# Shaping an antibody against a toxin

One lysine stands out on our target, a toxin. It sits in a helix between a proline and a phenylalanine, and its side chain offers both a greasy stem and a positive tip. What should an antibody bring to such a surface?

The target: MEVRASARKHGINDDAMLHAYRNALRYVELEYHGEVQLLVIGPDQTGRLLELVIPADEPPRIIHANVLRPKFYDYLR

The starting antibody Fv: VH: QVQLVQSGAEVKKPGASVKVSCKASGYTSKFPVFHWVRQAPGQGLEWMGYILASLGTIKYNEKFKGKATMTSDTSASTAYMELSSLRSDDTAVYYCAREIPGGSNYLDYWGQGTTVTVSS VL: DIVMTQSPSTLSASVGDRVTITCKASQSIGSLLAWYQQKPGKAPKLLISDASTLQSGVPSRFSGSGSGTEFTLTISSLQPDDFATYFCQQGLYDELTFGQGTKLEIK

Numbering runs sequentially along each chain. Antibody residues are marked heavy or light, and all others belong to the toxin. Every structure and binding effect here is computed by a prediction model, not measured. Each step mutates the working design, the best so far, which at first has no reliably modelled position on the toxin.

## Step 1: heavy T57Y

Is heavy T57Y worth synthesizing if we want tighter binding?

Result: No, it is predicted to bind worse. A small hydroxyl side chain in CDR-H2 becomes a large aromatic one, but neither version docks convincingly, so contacts cannot tell us why. We keep the threonine.

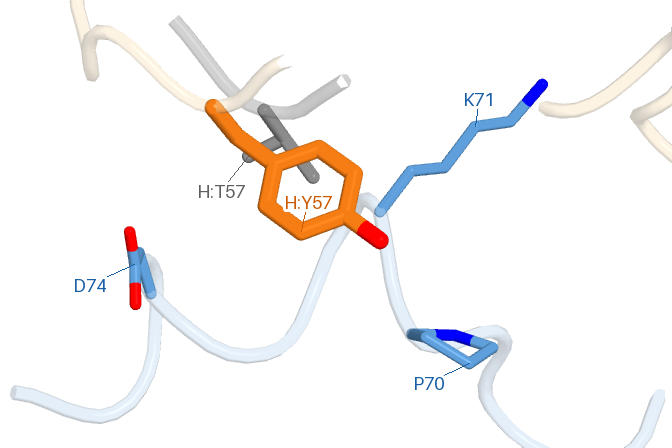
Heavy T57Y is shown with the old side chain in gray, the new one in orange, and toxin Pro70, Lys71 and Asp74 in blue. Dashes in these pictures mark polar contacts in a single prediction; the text counts only contacts that most of the models share.

## Step 2: heavy K30H + heavy L55E + light L32V

Does heavy K30H + heavy L55E + light L32V enhance binding?

Result: No, it reduces predicted binding. CDR-H1 gives up a lysine, CDR-H2 gains an acid, and a hydrophobic side chain in CDR-L1 shrinks. The docking remains uncertain, and we cannot blame any one mutation.

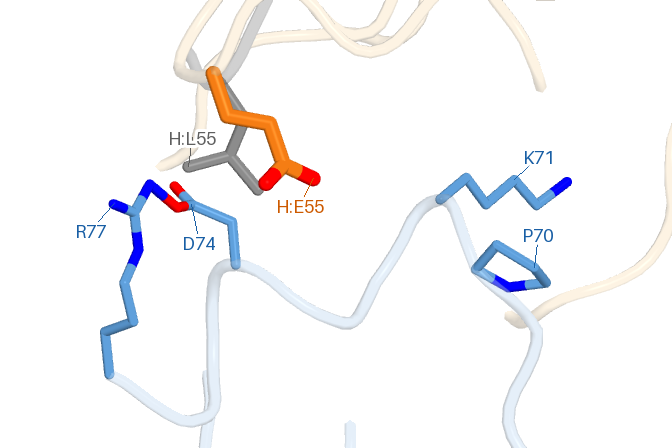
Heavy L55E appears with toxin Pro70, Lys71, Asp74 and Arg77, the old binder overlaid on the new pose.

## Step 3: heavy F31Y

Is heavy F31Y a gain-of-affinity mutation?

Result: No, computed affinity falls. Tyrosine adds only a hydroxyl to this CDR-H1 ring. A buried hydroxyl generally needs a hydrogen-bond partner, but without a dependable complex we cannot say whether that matters here.

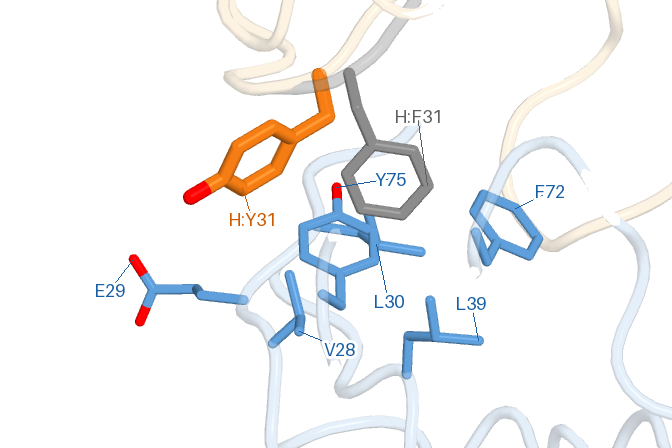
Heavy F31Y is drawn with toxin Val28, Glu29, Leu30, Leu39, Phe72 and Tyr75.

## Step 4: heavy L55Y

What happens to binding with heavy L55Y?

Result: It is expected to go down. Replacing this CDR-H2 leucine with a broader, more polar ring leaves the antibody's placement unresolved. The leucine stays.

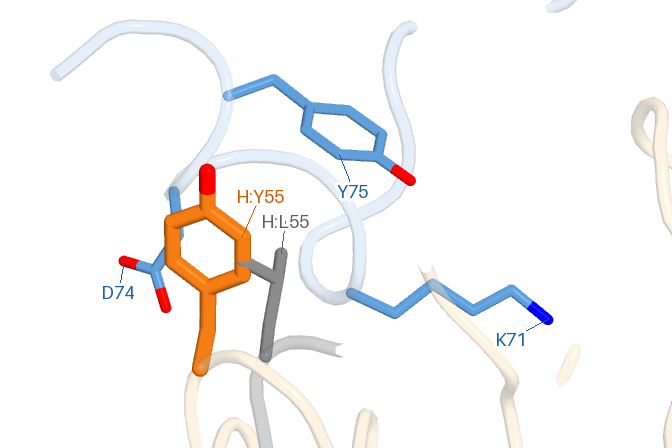
Heavy L55Y is shown with toxin Lys71, Asp74 and Tyr75.

## Step 5: heavy Y50V + L52I + S54D

Is heavy Y50V + L52I + S54D likely to strengthen binding?

Result: No, the prediction is weaker binding. CDR-H2 loses a ring, has a side-chain branch moved and gains a negative charge, all at once. No trustworthy contacts help us separate these effects.

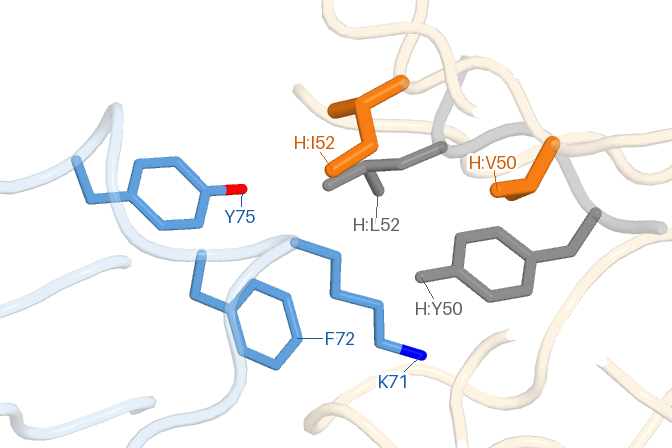
Heavy Y50V + L52I appears with toxin Lys71, Phe72 and Tyr75.

## Step 6: light D50T

Would light D50T be worth making for a tighter grip?

Result: No, it is modelled to bind worse. Threonine removes a negative charge from CDR-L2, though the docking is too doubtful to name a lost partner. We retain the aspartate.

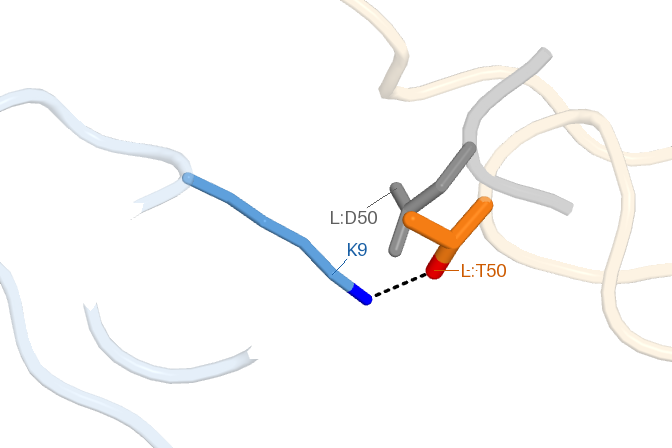
Light D50T is drawn with toxin Lys9.

## Step 7: heavy L52Y

Does heavy L52Y improve binding to the toxin?

Result: No, it lowers computed binding. Tyrosine brings more bulk and a hydroxyl to this CDR-H2 position, yet no credible binding mode emerges to explain the decline.

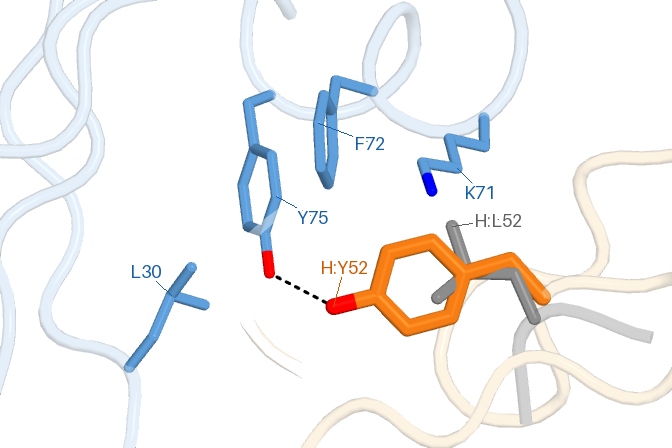
Heavy L52Y is shown with toxin Leu30, Lys71, Phe72 and Tyr75.

## Step 8: heavy I100M

Do we gain affinity from heavy I100M?

Result: No, predicted affinity drops. Methionine keeps this CDR-H3 position hydrophobic but is unbranched and more flexible. Ordering it may cost more, although we have no firm structure against which to check that idea.

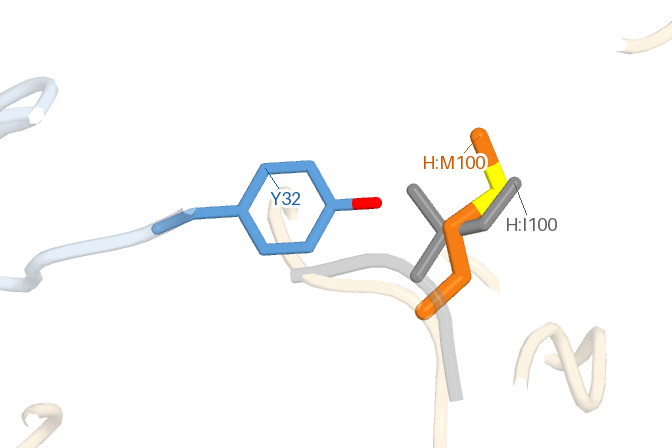
Heavy I100M appears with toxin Tyr32.

## Step 9: heavy P101G

How does binding respond to heavy P101G?

Result: It goes down in the model. The most constrained residue gives way to the most flexible, which may loosen CDR-H3. That is an inference from chemistry alone, since neither design settles on the toxin.

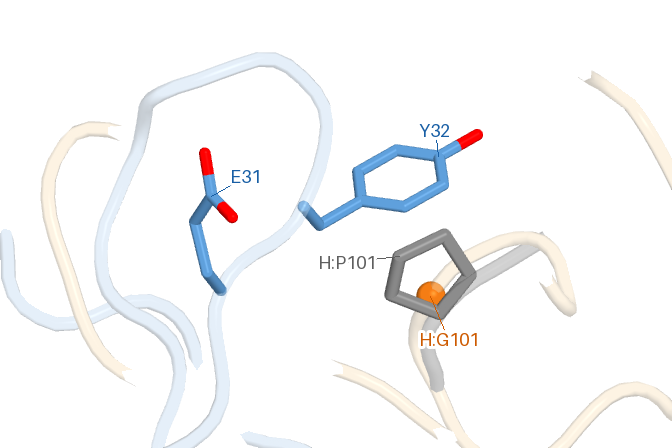
Heavy P101G is drawn with toxin Glu31 and Tyr32.

## Step 10: heavy I100G

Should we expect heavy I100G to strengthen binding?

Result: No, it is predicted to weaken it. This time the CDR-H3 side chain disappears entirely, and the placement is still unclear. With methionine also losing, isoleucine's stiff, branched shape may be what counts.

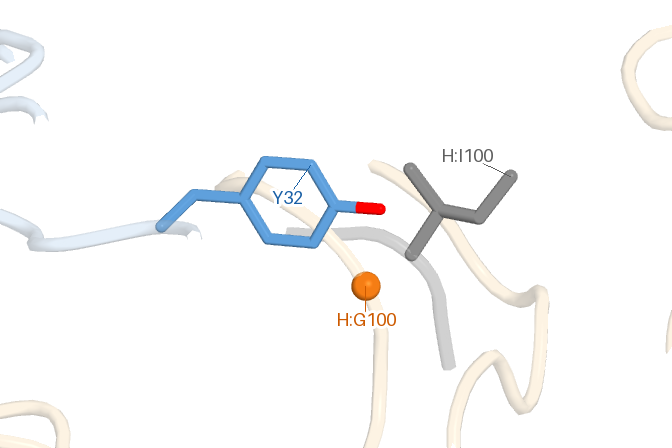
Heavy I100G is shown with toxin Tyr32.

## Step 11: heavy L52D

If tighter binding is the goal, is heavy L52D worth synthesizing?

Result: No, we expect poorer binding. A short acid, like the large tyrosine before it, does worse than leucine at this CDR-H2 position. There are no reliable contacts to interpret.

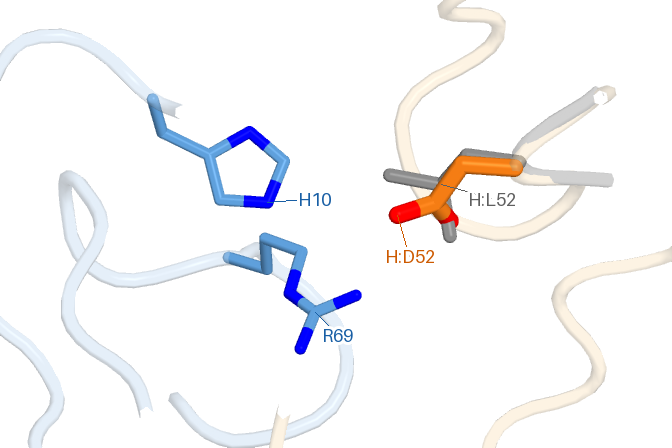
Heavy L52D appears with toxin His10 and Arg69, the old binder superimposed on the new pose.

## Step 12: heavy F31L + S54I + D108L

Does heavy F31L + S54I + D108L enhance binding?

Result: No, modelled binding is reduced. Each heavy-chain CDR receives an aliphatic side chain, replacing a ring, a hydroxyl and an acid respectively. This yields no convincing complex and no single culprit.

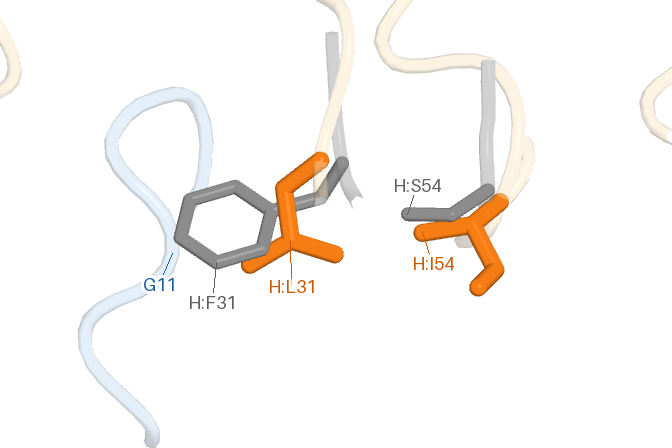
Heavy F31L + S54I is drawn with toxin Gly11, the old binder overlaid on the new pose.

## Step 13: heavy L52S + heavy E99Q + light D50T

Is heavy L52S + heavy E99Q + light D50T a gain-of-affinity combination?

Result: No, it reduces predicted affinity. CDR-H2 loses hydrophobic surface, while CDR-H3 and CDR-L2 each lose an acid. Light D50T is unfavorable alone and may contribute, but the docking is again uncertain. The working design is still the starting sequence.

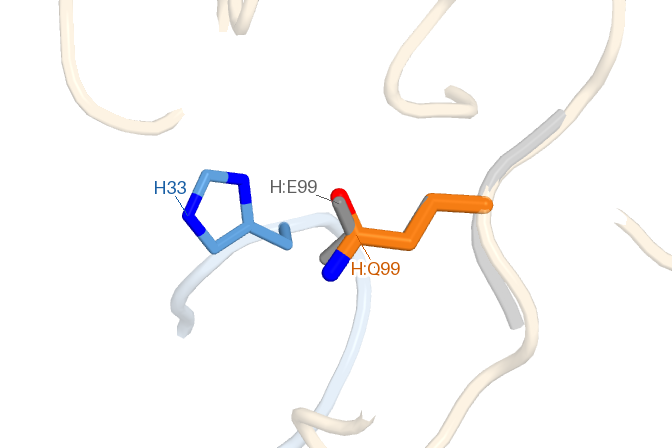
Heavy E99Q is shown with toxin His33, the old binder superimposed on the new pose.

## Step 14: light L32I

What happens to binding with light L32I?

Result: It is predicted to go up. The previously unplaced antibody now has a credible pose, with light Ile32 of CDR-L1 resting against toxin Lys9 and His10.

Isoleucine matches leucine in size but branches nearer the backbone, so shape is the likely explanation. Valine shares that branching and is one carbon shorter, but the accompanying mutations in step 2 prevent a fair comparison. Light L32I enters the working design.

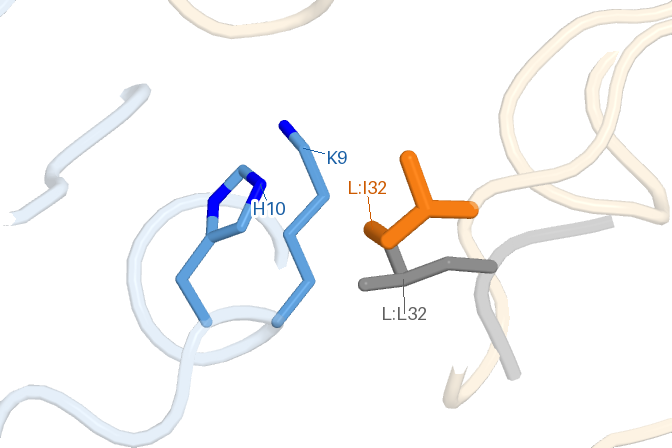
Light L32I appears with toxin Lys9 and His10.

## Step 15: heavy N105D

Is heavy N105D likely to strengthen binding?

Result: No, predicted binding is far weaker. Heavy Asn105 in CDR-H3 hydrogen-bonds to toxin Arg69 and Lys71, and with aspartate the well-defined pose is lost.

An acid beside two positive residues looks attractive, so simple charge matching does not explain this. Perhaps the amide's ability to donate as well as accept hydrogen bonds matters, or a charge here is too costly to strip of water. The asparagine stays.

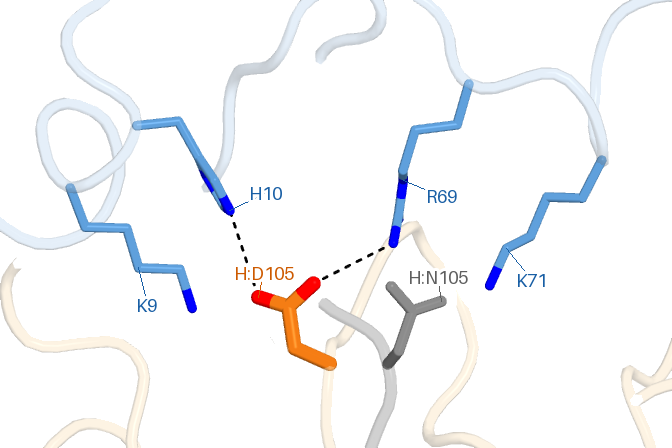
Heavy N105D is drawn with toxin Lys9, His10, Arg69 and Lys71.

## Step 16: heavy S104D

Is heavy S104D worth making for tighter binding?

Result: Yes, the predicted gain is large. Heavy Ser104 in CDR-H3 only grazes toxin Lys9, His10 and Arg69. Aspartate forms a salt bridge with Lys9, and both hydrogen-bonds to His10 and lies against it. Elsewhere, heavy Glu99 now meets Lys71, while light Asp94 gains contact with Arg69 and a hydrogen bond to the Lys71 backbone.

The carboxylate plausibly anchors the loop and helps neighboring residues seat themselves. Notice how differently aspartate fares at two adjacent positions. We carry heavy S104D forward.

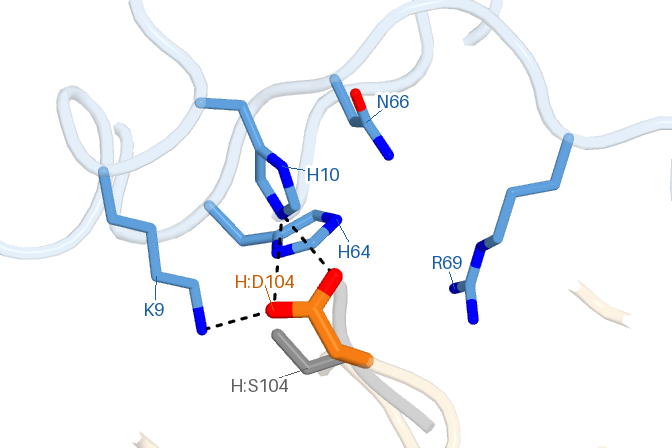
Heavy S104D is shown with toxin Lys9, His10, His64, Asn66 and Arg69.

## Step 17: light D94E

Does light D94E enhance binding?

Result: No, computed binding is about the same. Light Asp94 in CDR-L3 touches toxin Arg69 and Lys71, making a salt bridge and a backbone hydrogen bond with the lysine. The longer glutamate keeps that hydrogen bond and leans on Pro70 and Lys71, but loses the salt bridge. Heavy Glu99 also loses its packing against Lys71. Gains and losses appear to cancel, and the working design is unchanged.

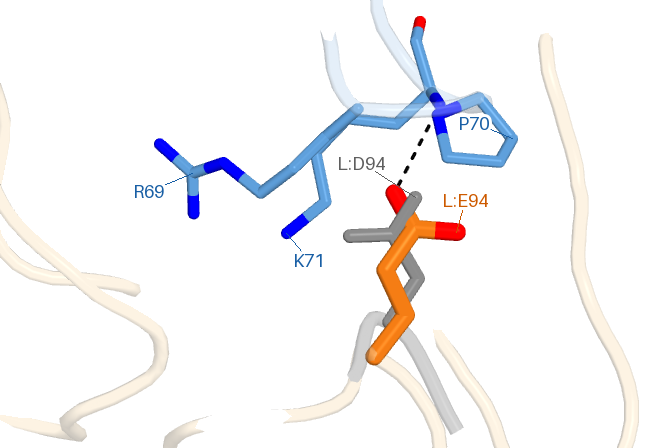
Light D94E appears with toxin Arg69, Pro70 and Lys71.

## Step 18: heavy L52V + heavy G102I + light D94E

Is heavy L52V + heavy G102I + light D94E a gain-of-affinity combination?

Result: Yes, predicted affinity improves. In CDR-H3, heavy Gly102 merely brushes toxin Leu30, Gln37, Val53 and His64, whereas isoleucine nestles against Tyr32, Gln37, Val53 and Ile63 on the toxin's strands. In CDR-H2, heavy Leu52 contacts Tyr75, and the valine meets Lys71 instead. Light Glu94 again trades Arg69 for Pro70, but now keeps both the salt bridge and the backbone hydrogen bond with Lys71.

The neighbors adjust too. Heavy Val33 and heavy Pro101 pick up Phe72 and Leu30 respectively, both released by heavy Phe31, and heavy Thr57 loses its hydrogen bond to Asp74.

Covering a largely hydrophobic patch with isoleucine is an appealing explanation, since light D94E alone is neutral. However, neither heavy mutation is tested alone, so the credit belongs to the set. All three are kept.

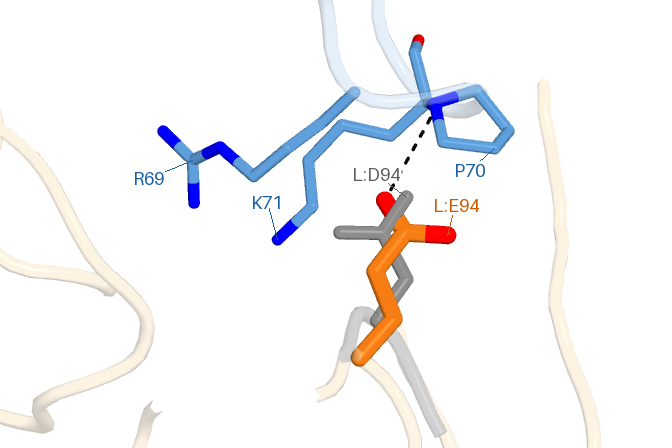
Light D94E is drawn with toxin Arg69, Pro70 and Lys71.

## The resulting design

The best design carries heavy L52V + G102I + S104D and light L32I + D94E. It has a confidently modelled interface and is predicted to bind far better than the start.

Its sequence: VH: QVQLVQSGAEVKKPGASVKVSCKASGYTSKFPVFHWVRQAPGQGLEWMGYIVASLGTIKYNEKFKGKATMTSDTSASTAYMELSSLRSDDTAVYYCAREIPIGDNYLDYWGQGTTVTVSS VL: DIVMTQSPSTLSASVGDRVTITCKASQSIGSILAWYQQKPGKAPKLLISDASTLQSGVPSRFSGSGSGTEFTLTISSLQPDDFATYFCQQGLYEELTFGQGTKLEIK

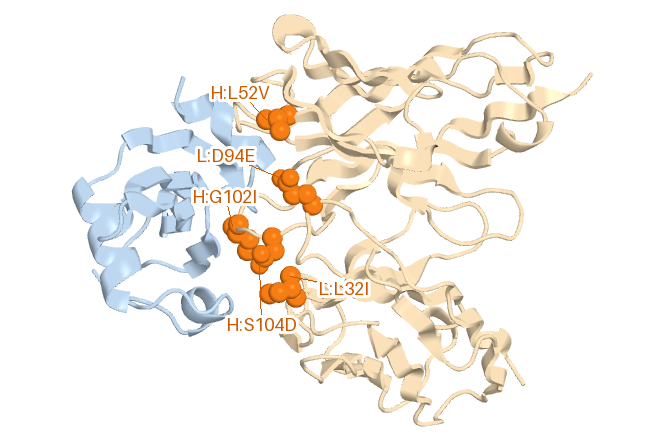
The whole complex shows the toxin in pale blue and the antibody in pale orange, with side chains that differ from the start as orange spheres.

## What does this toxin want from a binder?

The predictions favor precisely placed acids around two basic patches. Toxin Lys71, our opening lysine, pairs with heavy Glu99 and light Glu94, where aspartate does about as well. Heavy Glu99 also bridges to Arg69, and the neutral amide of heavy Asn105 hydrogen-bonds to both toxin residues. At the other patch, heavy Asp104 and light Asp50 pair with Lys9, while the branched light Ile32 covers Lys9 and His10.

Around these charges, the favored design supplies hydrophobic surface. Heavy Val33, Tyr50 and Val52 flank toxin Lys71. Heavy Ile100, Pro101 and Ile102 gather on toxin Tyr32 and the nearby strands. Heavy Phe31 and Leu55 meet toxin Tyr75, and heavy Thr28 adds hydrogen bonding to toxin Glu31.

The clearest thing to avoid is aspartate at heavy 105. The predictions also disfavor glycine at heavy 100 or 101, methionine at heavy 100, aspartate at heavy 52, threonine at light 50, and tyrosine at heavy 31, 52, 55 or 57, though these warnings come from uncertainly docked designs and deserve less weight.